# Side-chain swaps in a nanobody against a YdhG-like protein

The target is a bacterial YdhG-like domain-containing protein. Its binding site consists mostly of strands and loops, which present several tyrosines and a methionine alongside polar and charged residues.

Target sequence: MERVPQSIDDYIVQFPPETQKILQQVRETIKQAAPQAKEVISYKMPAFKQKSILVYFAAYTKHIGFYPTGSGIEAFKQEFENFKWSKGAVQFPISQPMPLGLIARITKFRVEQDSIKK

Starting nanobody (VHH) sequence: EVQLVESGGGLVQPGGSLTLSCAASGFTDDFGLMAWYRQAPGKKRELVAYIIFGDVIDYMDSVKGRFTISRDNAKNSVYLQMNSLRAEDTAVYYCAKKDDEDLGEDPDDFAYWGQGTLVTVSS

A model of the two together, with the target as the first chain:
Amino acid sequence: MERVPQSIDDYIVQFPPETQKILQQVRETIKQAAPQAKEVISYKMPAFKQKSILVYFAAYTKHIGFYPTGSGIEAFKQEFENFKWSKGAVQFPISQPMPLGLIARITKFRVEQDSIKK
Amino acid sequence: EVQLVESGGGLVQPGGSLTLSCAASGFTDDFGLMAWYRQAPGKKRELVAYIIFGDVIDYMDSVKGRFTISRDNAKNSVYLQMNSLRAEDTAVYYCAKKDDEDLGEDPDDFAYWGQGTLVTVSS
Repeated sequence: MERVPQSIDDYIVQFPPETQKILQQVRETIKQAAPQAKEVISYKMPAFKQKSILVYFAAYTKHIGFYPTGSGIEAFKQEFENFKWSKGAVQFPISQPMPLGLIARITKFRVEQDSIKK
Repeated sequence: EVQLVESGGGLVQPGGSLTLSCAASGFTDDFGLMAWYRQAPGKKRELVAYIIFGDVIDYMDSVKGRFTISRDNAKNSVYLQMNSLRAEDTAVYYCAKKDDEDLGEDPDDFAYWGQGTLVTVSS
């Protein structure tokens, strides 16, 4: 029976040490980009929330999934030349340096969208 | 106008299989959340499976290993393959959709629902 993680820490501890390091880097990057956001678990995934959820992220065997909503993908899709992506998701291979600068910029974009509105 | 239309329900014997289909039309964002819910007589509606962001999938415990949710982007459709059916799977099955902009709201509050398709598992 699969348990829902209680926190982002609880989510992260289930992975191998190298994946835990990457997850902590992504988490810290998002936290710094969205200092007013709260950490939550939604759909069994780590997420950061202000008025609405800004971004989700999750670890898989060979990549990190990053889910900044459809508008986050649309705004940055030109920078995904070397990544697999879809209308709501982009994958960052664990075998490559994690693009923390890009993650930060997408997160800041989502913060701005959330704050002016809706 | 936006619509969700379920099909594929029917009568099946225990151990049998059915494939439910949910055709979505009129939506501009196909990467939010699509879900299957079911409601048995006299019981509360319960989440069966969901697919979110087009590729993140989860199931309720009692159907894991027996049910498979999948998506066909070309047909704008979501499917529920139900195998090894049991009497407790008897219910009206509903397709539901939530746009990705609304994912941070109440996870059980879906804006769009189909009318349902009846699945009866009986010998």

All structures and changes in binding described here are computed, not measured. Residues are numbered sequentially along each chain, without an antibody numbering scheme.

At the start, binder Leu33, Tyr50, Ile52 and Leu103 rest against target Tyr43. Binder Phe53 and Val56 cover target Met45 and Tyr67, and binder Asp58 pairs with target Lys44. Each candidate is built from and compared with the incumbent, the best design so far.

## p.Phe31Leu + p.Leu33Lys + p.Val56Ile

Introduced into this binder, p.Phe31Leu + p.Leu33Lys + p.Val56Ile is a predicted setback for binding. In the incumbent, binder Phe31 lies against target Lys87 and Gly88, Leu33 against target Tyr43, and Val56 against target Met45 and Tyr67. The candidate cannot be placed reliably and is dropped. Adding a charge at a hydrophobic contact may be costly, but the swaps cannot be judged separately.

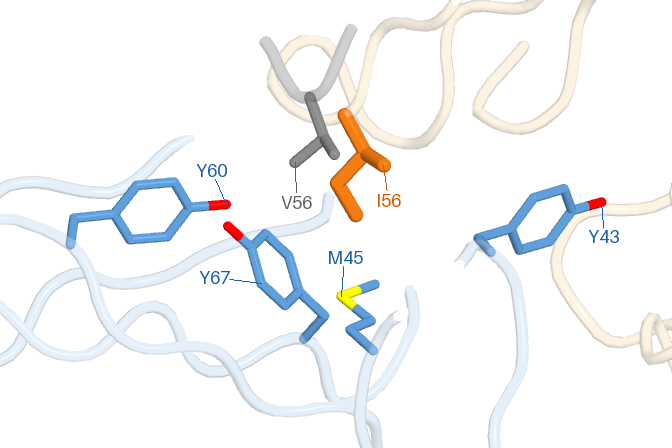
The p.Val56Ile swap near target Tyr43, Met45, Tyr60 and Tyr67, with the old side chain gray, the new one orange and target residues blue. Here and below, any dashes link polar atoms that lie close in one sampled model; only those that persist from model to model count as bonds in the text.

## p.Thr28Asp + p.Tyr50Phe + p.Pro107Met

The p.Thr28Asp + p.Tyr50Phe + p.Pro107Met variant is predicted to engage the target about as strongly as the incumbent does. Binder position 50 loses its packing and backbone hydrogen bond with target Tyr43, Met107 settles against that tyrosine, and position 28 stays unengaged. CDR3 gains hydrogen bonds to target Ser42, Tyr43 and Thr69 and loses one to Lys49. Gains and losses may cancel, and the incumbent stays.

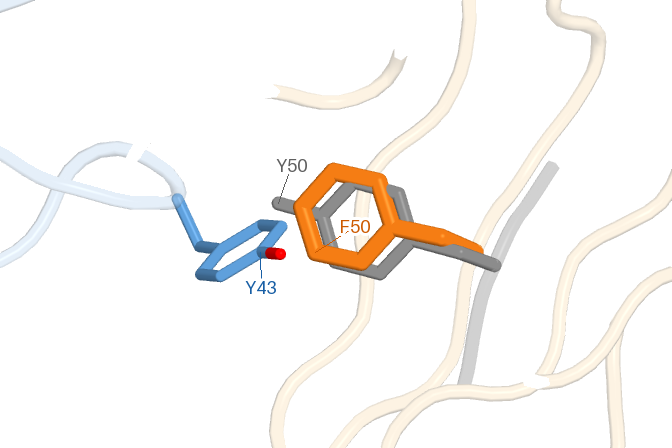
The p.Tyr50Phe swap beside target Tyr43.

## p.Glu101Leu

The swap p.Glu101Leu is expected to weaken binding. Binder Glu101, in CDR3, only grazes target Thr69 and Ser71, yet the leucine candidate has no dependable pose. Such faint contacts do not explain the loss, and glutamate is retained.

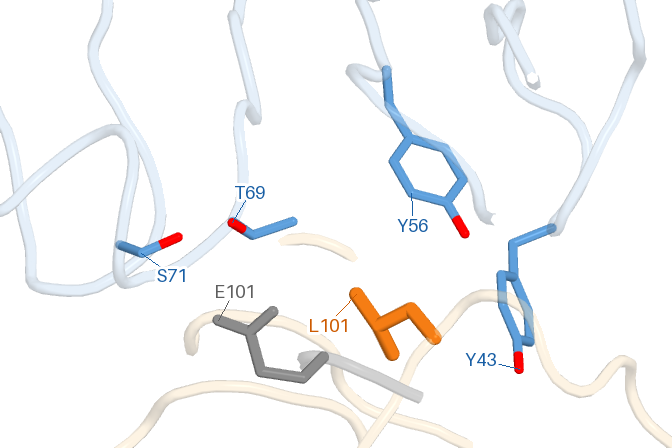
The p.Glu101Leu variant laid onto the incumbent's pose, with target Tyr43, Tyr56, Thr69 and Ser71.

## p.Tyr50Asn + p.Val56Asp + p.Gly104Leu

According to the prediction, p.Tyr50Asn + p.Val56Asp + p.Gly104Leu makes the binder far worse at holding the target. The swaps remove a ring that meets target Tyr43, put a charge where valine meets target Met45 and Tyr67, and replace a glycine whose backbone bonds to target Lys49. Lost packing, a buried charge or a stiffer CDR3 could each contribute. No convincing complex emerges, and the candidate is discarded.

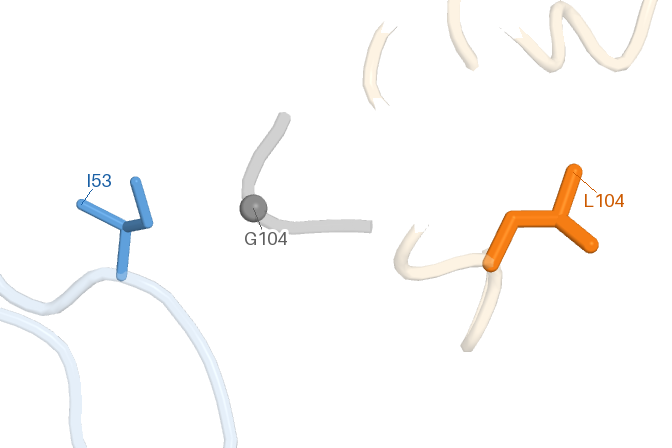
The p.Gly104Leu swap laid onto the incumbent's pose, with target Ile53.

## p.Ile52Met

For p.Ile52Met, the computed effect is neutral for binding. Binder Ile52, in CDR2, touches target Tyr43, and the longer methionine also reaches target Met45 and Tyr56. Binder Leu103 meanwhile loses its packing against target Tyr43, which may offset the gain. Isoleucine stays.

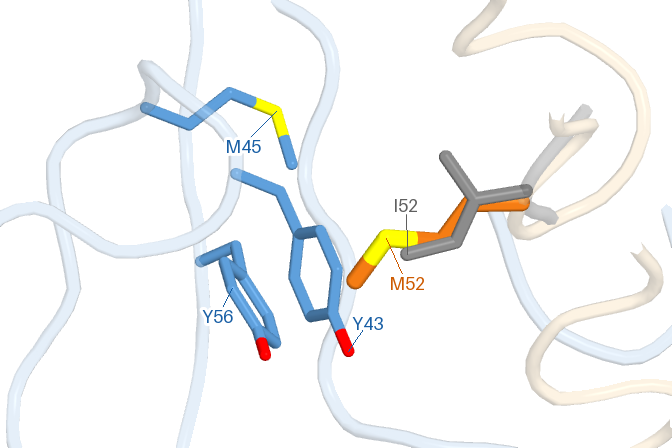
The p.Ile52Met swap with target Tyr43, Met45 and Tyr56.

## p.Glu101Thr

Introducing p.Glu101Thr is a modelled setback for binding. The candidate's placement is uncertain, and the light contact of binder Glu101 with target Thr69 and Ser71 again offers little explanation. Since both a nonpolar and a small polar replacement fare worse, the negative charge may matter. The incumbent is unchanged.

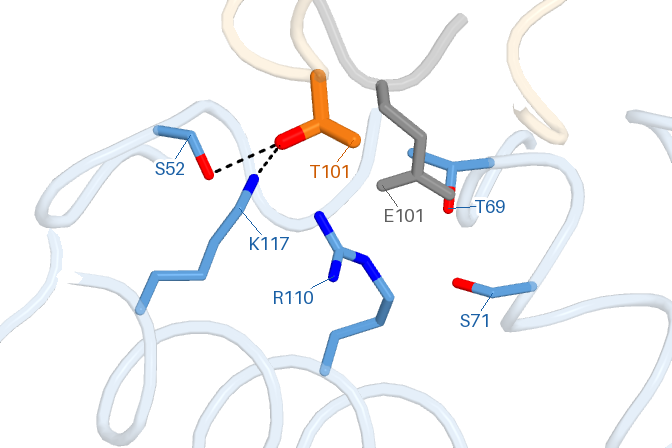
The p.Glu101Thr swap with target Ser52, Thr69, Ser71, Arg110 and Lys117.

## p.Asp100Glu

The p.Asp100Glu variant is predicted to engage the target more strongly than the incumbent does. At this CDR3 position, both acids lie against target Thr69 and hydrogen-bond to the backbone of target Gly70, in a helix. The partners are unchanged, so the extra methylene may simply let the carboxylate reach the backbone with less strain. The swap is carried forward.

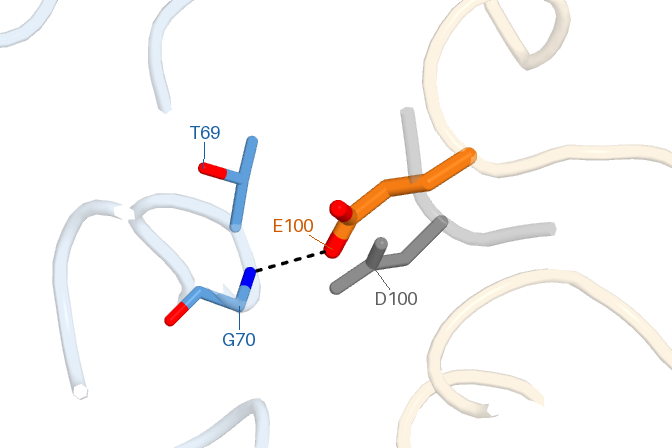
The p.Asp100Glu swap beside target Thr69 and Gly70.

## p.Glu100Asn

The swap p.Glu100Asn is expected to weaken binding greatly. Binder Glu100 holds target Thr69 and Gly70, whereas the asparagine candidate finds no reliable position. Asparagine is about the size of the earlier aspartate, which makes both contacts, so lost charge is a likelier cause than length alone. Glutamate stays.

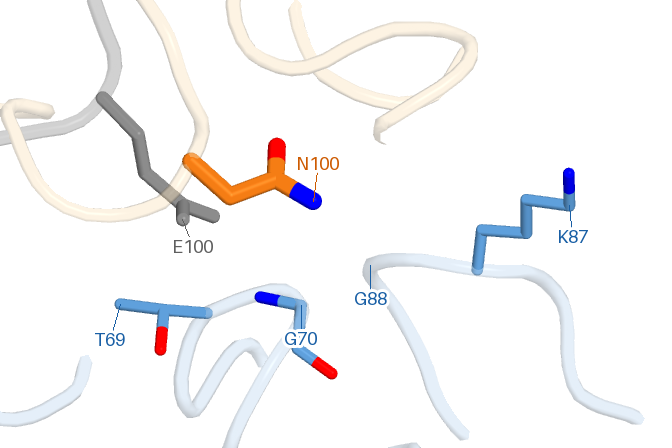
The p.Glu100Asn swap with target Thr69, Gly70, Lys87 and Gly88.

## p.Ile52Thr

According to the prediction, p.Ile52Thr leaves the binder much worse at holding the target. Binder Ile52 gives target Tyr43 a nonpolar surface, and with threonine the complex is poorly defined. Since methionine is tolerated, the position seems to need a sizeable hydrophobic side chain. The swap is rejected.

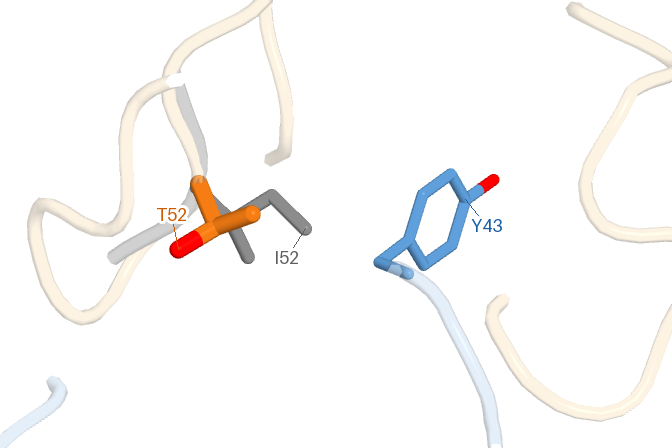
The p.Ile52Thr variant laid onto the incumbent's pose, with target Tyr43.

## p.Asp55Leu

For p.Asp55Leu, the predicted effect is unfavorable for binding. Binder Asp55, in CDR2, just brushes target Tyr67. Leucine skims target Tyr67, Ser86, Ala89 and Gln91 without settling against any. It probably offers too little packing to repay the loss of a carboxylate in these rather polar surroundings, and it is not kept.

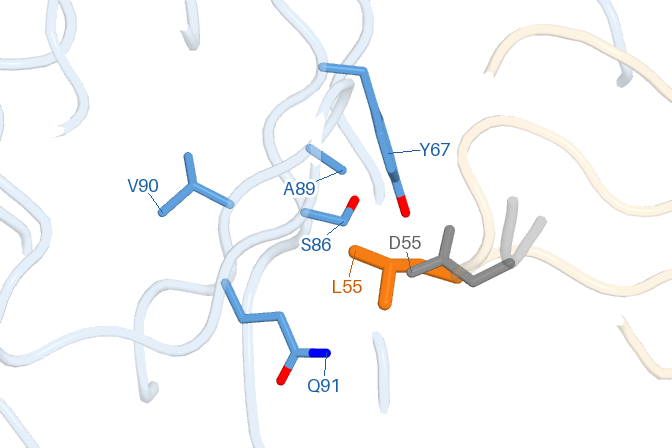
The p.Asp55Leu swap with target Tyr67, Ser86, Ala89, Val90 and Gln91.

## p.Tyr50Thr + p.Ile52Val + p.Asp58Ala

Introduced together, p.Tyr50Thr + p.Ile52Val + p.Asp58Ala is a large predicted setback for binding. Two side chains that flank target Tyr43 shrink, and binder position 58 loses the carboxylate that forms a salt bridge with target Lys44. The candidate has no trustworthy pose, and the cost cannot be divided between packing and charge. The incumbent stands.

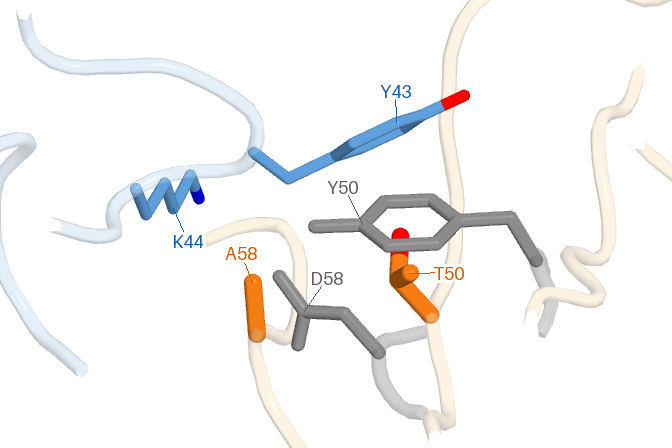
The p.Asp58Ala and p.Tyr50Thr swaps with target Tyr43 and Lys44.

## p.Gly54Glu + p.Asp55Glu + p.Pro107Glu

The p.Gly54Glu + p.Asp55Glu + p.Pro107Glu variant is modelled as engaging the target more strongly than the incumbent does. Where binder Asp55 hardly reaches target Tyr67, Glu55 lies against target Tyr60 and Tyr67 and hydrogen-bonds to target His63, Tyr67 and Gln91. Binder Glu107 turns proline's marginal contact with target Tyr43 into packing and a hydrogen bond to its backbone. Binder position 54, previously unengaged, only grazes target Ser86.

The contacts suggest that longer reach at position 55 and a polar group at 107 matter most, although neither is isolated. All three swaps are carried forward.

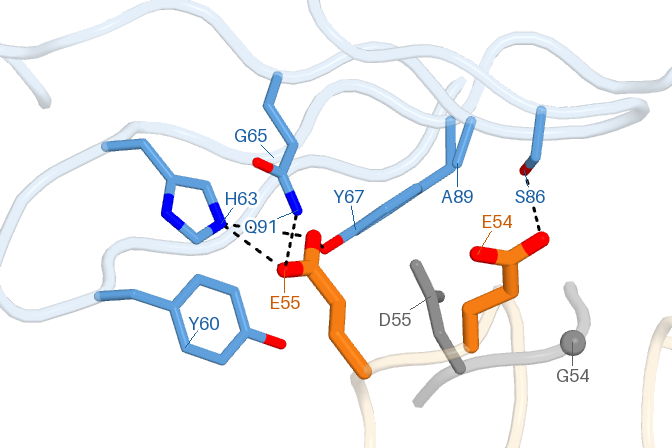
The p.Asp55Glu and p.Gly54Glu swaps with target Tyr60, His63, Tyr67, Ser86 and Gln91.

## p.Lys98Phe

The swap p.Lys98Phe is expected to weaken binding sharply. Binder Lys98, in CDR3, hydrogen-bonds to target Tyr43, which a phenyl ring cannot do in the same way. Its charge may also steady this very acidic loop. The candidate cannot be positioned with confidence, and lysine is retained.

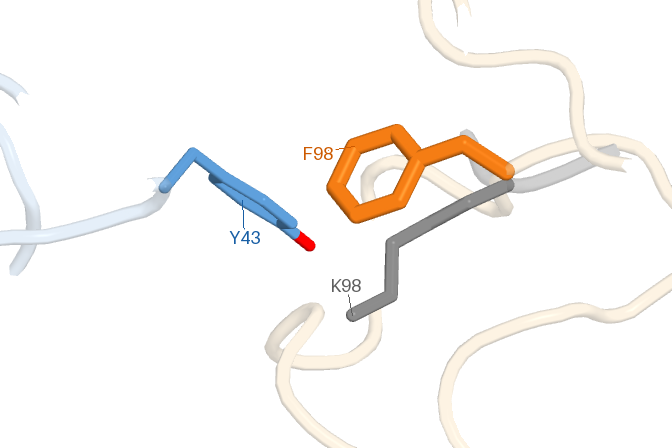
The p.Lys98Phe variant laid onto the incumbent's pose, with target Tyr43.

## p.Glu55Tyr + p.Val56Lys + p.Gly104Asp

In the prediction, p.Glu55Tyr + p.Val56Lys + p.Gly104Asp makes the binder worse at holding the target. Binder Tyr55 keeps the packing and the hydrogen bond to target Tyr67 but loses the bonds to target His63 and Gln91. Binder Lys56 touches target Met45 but no longer Tyr67. Binder Asp104 rests against target Lys49, Ser52 and Ile53, where glycine makes only faint contact. The CDR2 losses appear to outweigh this gain, and the candidate is set aside.

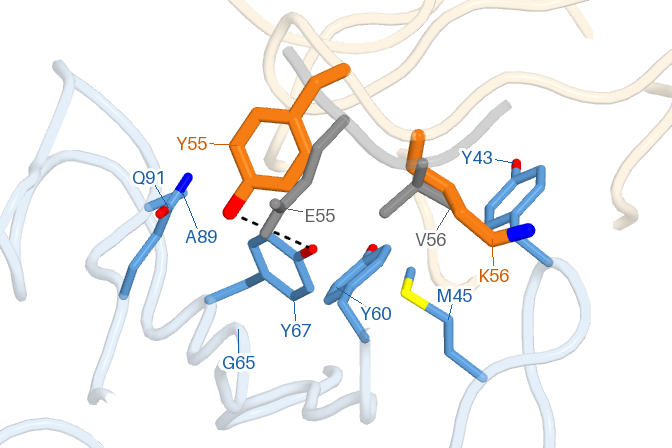
The p.Glu55Tyr and p.Val56Lys swaps with target Met45, Tyr60, Tyr67 and Gln91.

## p.Phe53Ile

For p.Phe53Ile, the modelled effect is unfavorable for binding. Binder Phe53 sits against target Met45, Tyr56 and Tyr67. Isoleucine keeps only the last of these and otherwise meets target Gly88 and Ala89. A broad aromatic ring probably spans the methionine and tyrosines better than a branched chain, and phenylalanine stays.

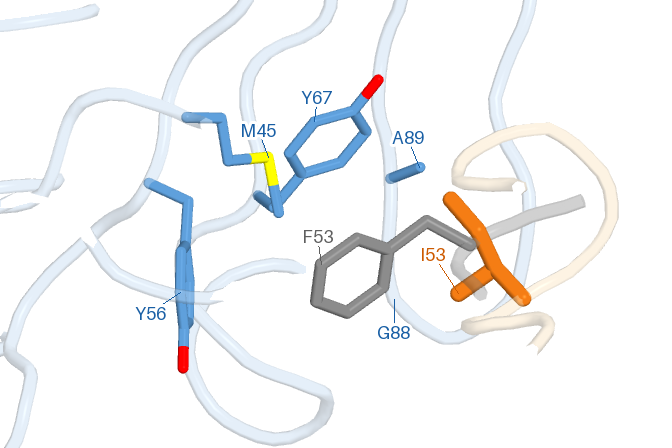
The p.Phe53Ile swap with target Met45, Tyr56, Tyr67, Gly88 and Ala89.

## p.Glu55Asp + p.Val56Ile + p.Lys98Glu

In this binder, p.Glu55Asp + p.Val56Ile + p.Lys98Glu is a severe predicted setback for binding. The swaps shorten the acid that reaches target His63, Tyr67 and Gln91, add bulk beside target Met45, and reverse the charge of a partner of target Tyr43. The shortening and the reversal are plausible causes, but with no credible pose, the blame stays unassigned. None is kept.

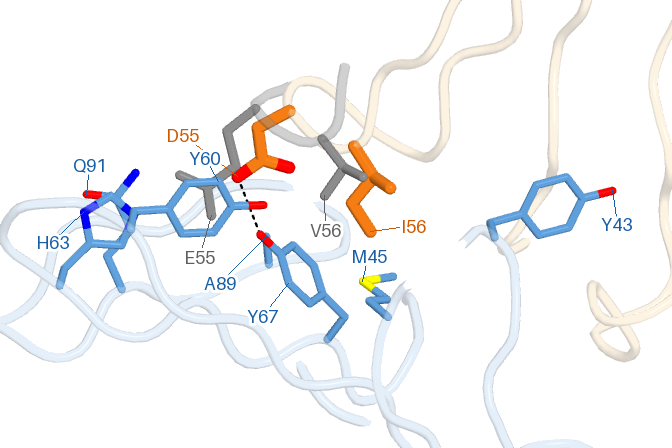
The p.Glu55Asp and p.Val56Ile swaps with target Met45, Tyr60, His63, Tyr67 and Gln91.

## p.Tyr50Arg

The p.Tyr50Arg variant is computed to engage the target more strongly than the incumbent does. Binder Arg50 still lies against target Tyr43 but lacks the former hydrogen bond to its backbone, while the backbone of binder Leu103 gains a bond to the same residue. Arginine's long chain and flat end may preserve packing while letting CDR3 settle more favorably. The swap joins the incumbent.

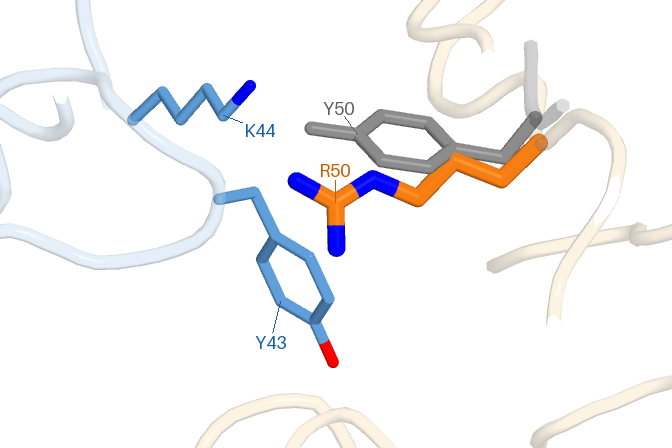
The p.Tyr50Arg swap beside target Tyr43 and Lys44.

## p.Gly32Val + p.Met34Glu + p.Val56Asn

The combination p.Gly32Val + p.Met34Glu + p.Val56Asn is expected to improve binding. Binder Asn56 stays against target Met45 and trades packing with target Tyr67 for a hydrogen bond to target Tyr60, which suits a small neutral amide. Binder Arg50 now bonds to the backbone of target Tyr43, binder Ile52 reaches target Met45, and binder Phe53 leaves target Gly88. The two CDR1 positions make no lasting target contact before or after, but they could reshape the loops, so credit remains shared. All three swaps are kept.

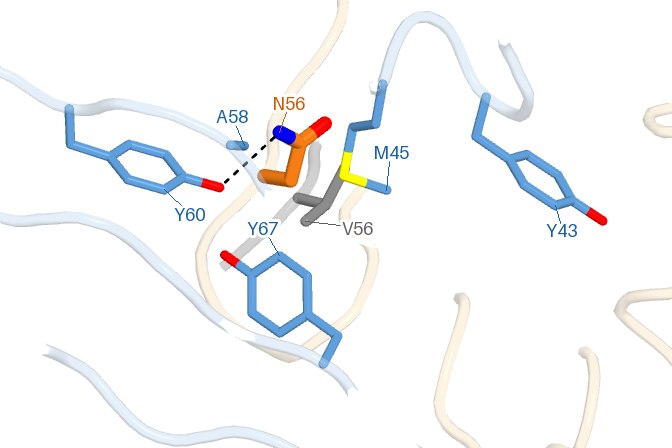
The p.Val56Asn swap with target Tyr43, Met45, Ala58, Tyr60 and Tyr67.

## The resulting design

The best design carries p.Gly32Val + p.Met34Glu + p.Tyr50Arg + p.Gly54Glu + p.Asp55Glu + p.Val56Asn + p.Asp100Glu + p.Pro107Glu. It is predicted to bind far better than the starting nanobody, and its interface is modelled with confidence.

Its sequence: EVQLVESGGGLVQPGGSLTLSCAASGFTDDFVLEAWYRQAPGKKRELVARIIFEENIDYMDSVKGRFTISRDNAKNSVYLQMNSLRAEDTAVYYCAKKDEEDLGEDEDDFAYWGQGTLVTVSS

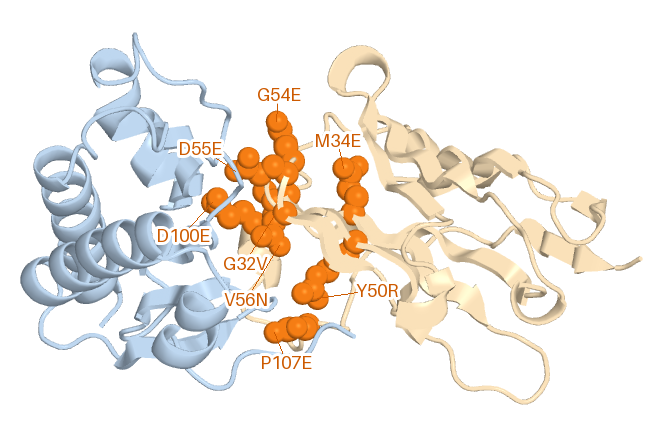
The whole final complex, with the target pale blue, the binder pale orange and side chains that differ from the start as orange spheres.

## What the target wants from a binder

The predictions favor a binder that surrounds target Tyr43. Binder Leu33, Ile52 and Leu103 supply hydrophobic packing, while Arg50, Lys98, Glu107 and the Leu103 backbone supply hydrogen bonds. Binder position 52 accepts isoleucine or methionine, and position 53 prefers phenylalanine to isoleucine against target Met45, Tyr56 and Tyr67. The favored designs have a compact, uncharged valine or asparagine at binder position 56.

The predictions also favor acids with enough reach. Binder Glu100 bonds to the backbone of target Gly70, and binder Glu55 to target His63, Tyr67 and Gln91, although Glu55, like Asn56 and Glu107, is supported only in combination. Binder Asp30, Asp58 and Lys64 complete the interface through salt bridges with target Lys87, Lys44 and Glu2, respectively.

The binder swaps to avoid, as modelled, are threonine at 52, isoleucine at 53, leucine at 55, and the uncharged replacements of Lys98, Glu100 and Glu101. Combinations that put a small residue at 50 or a charge at 56 also fare poorly, though those swaps are never seen alone.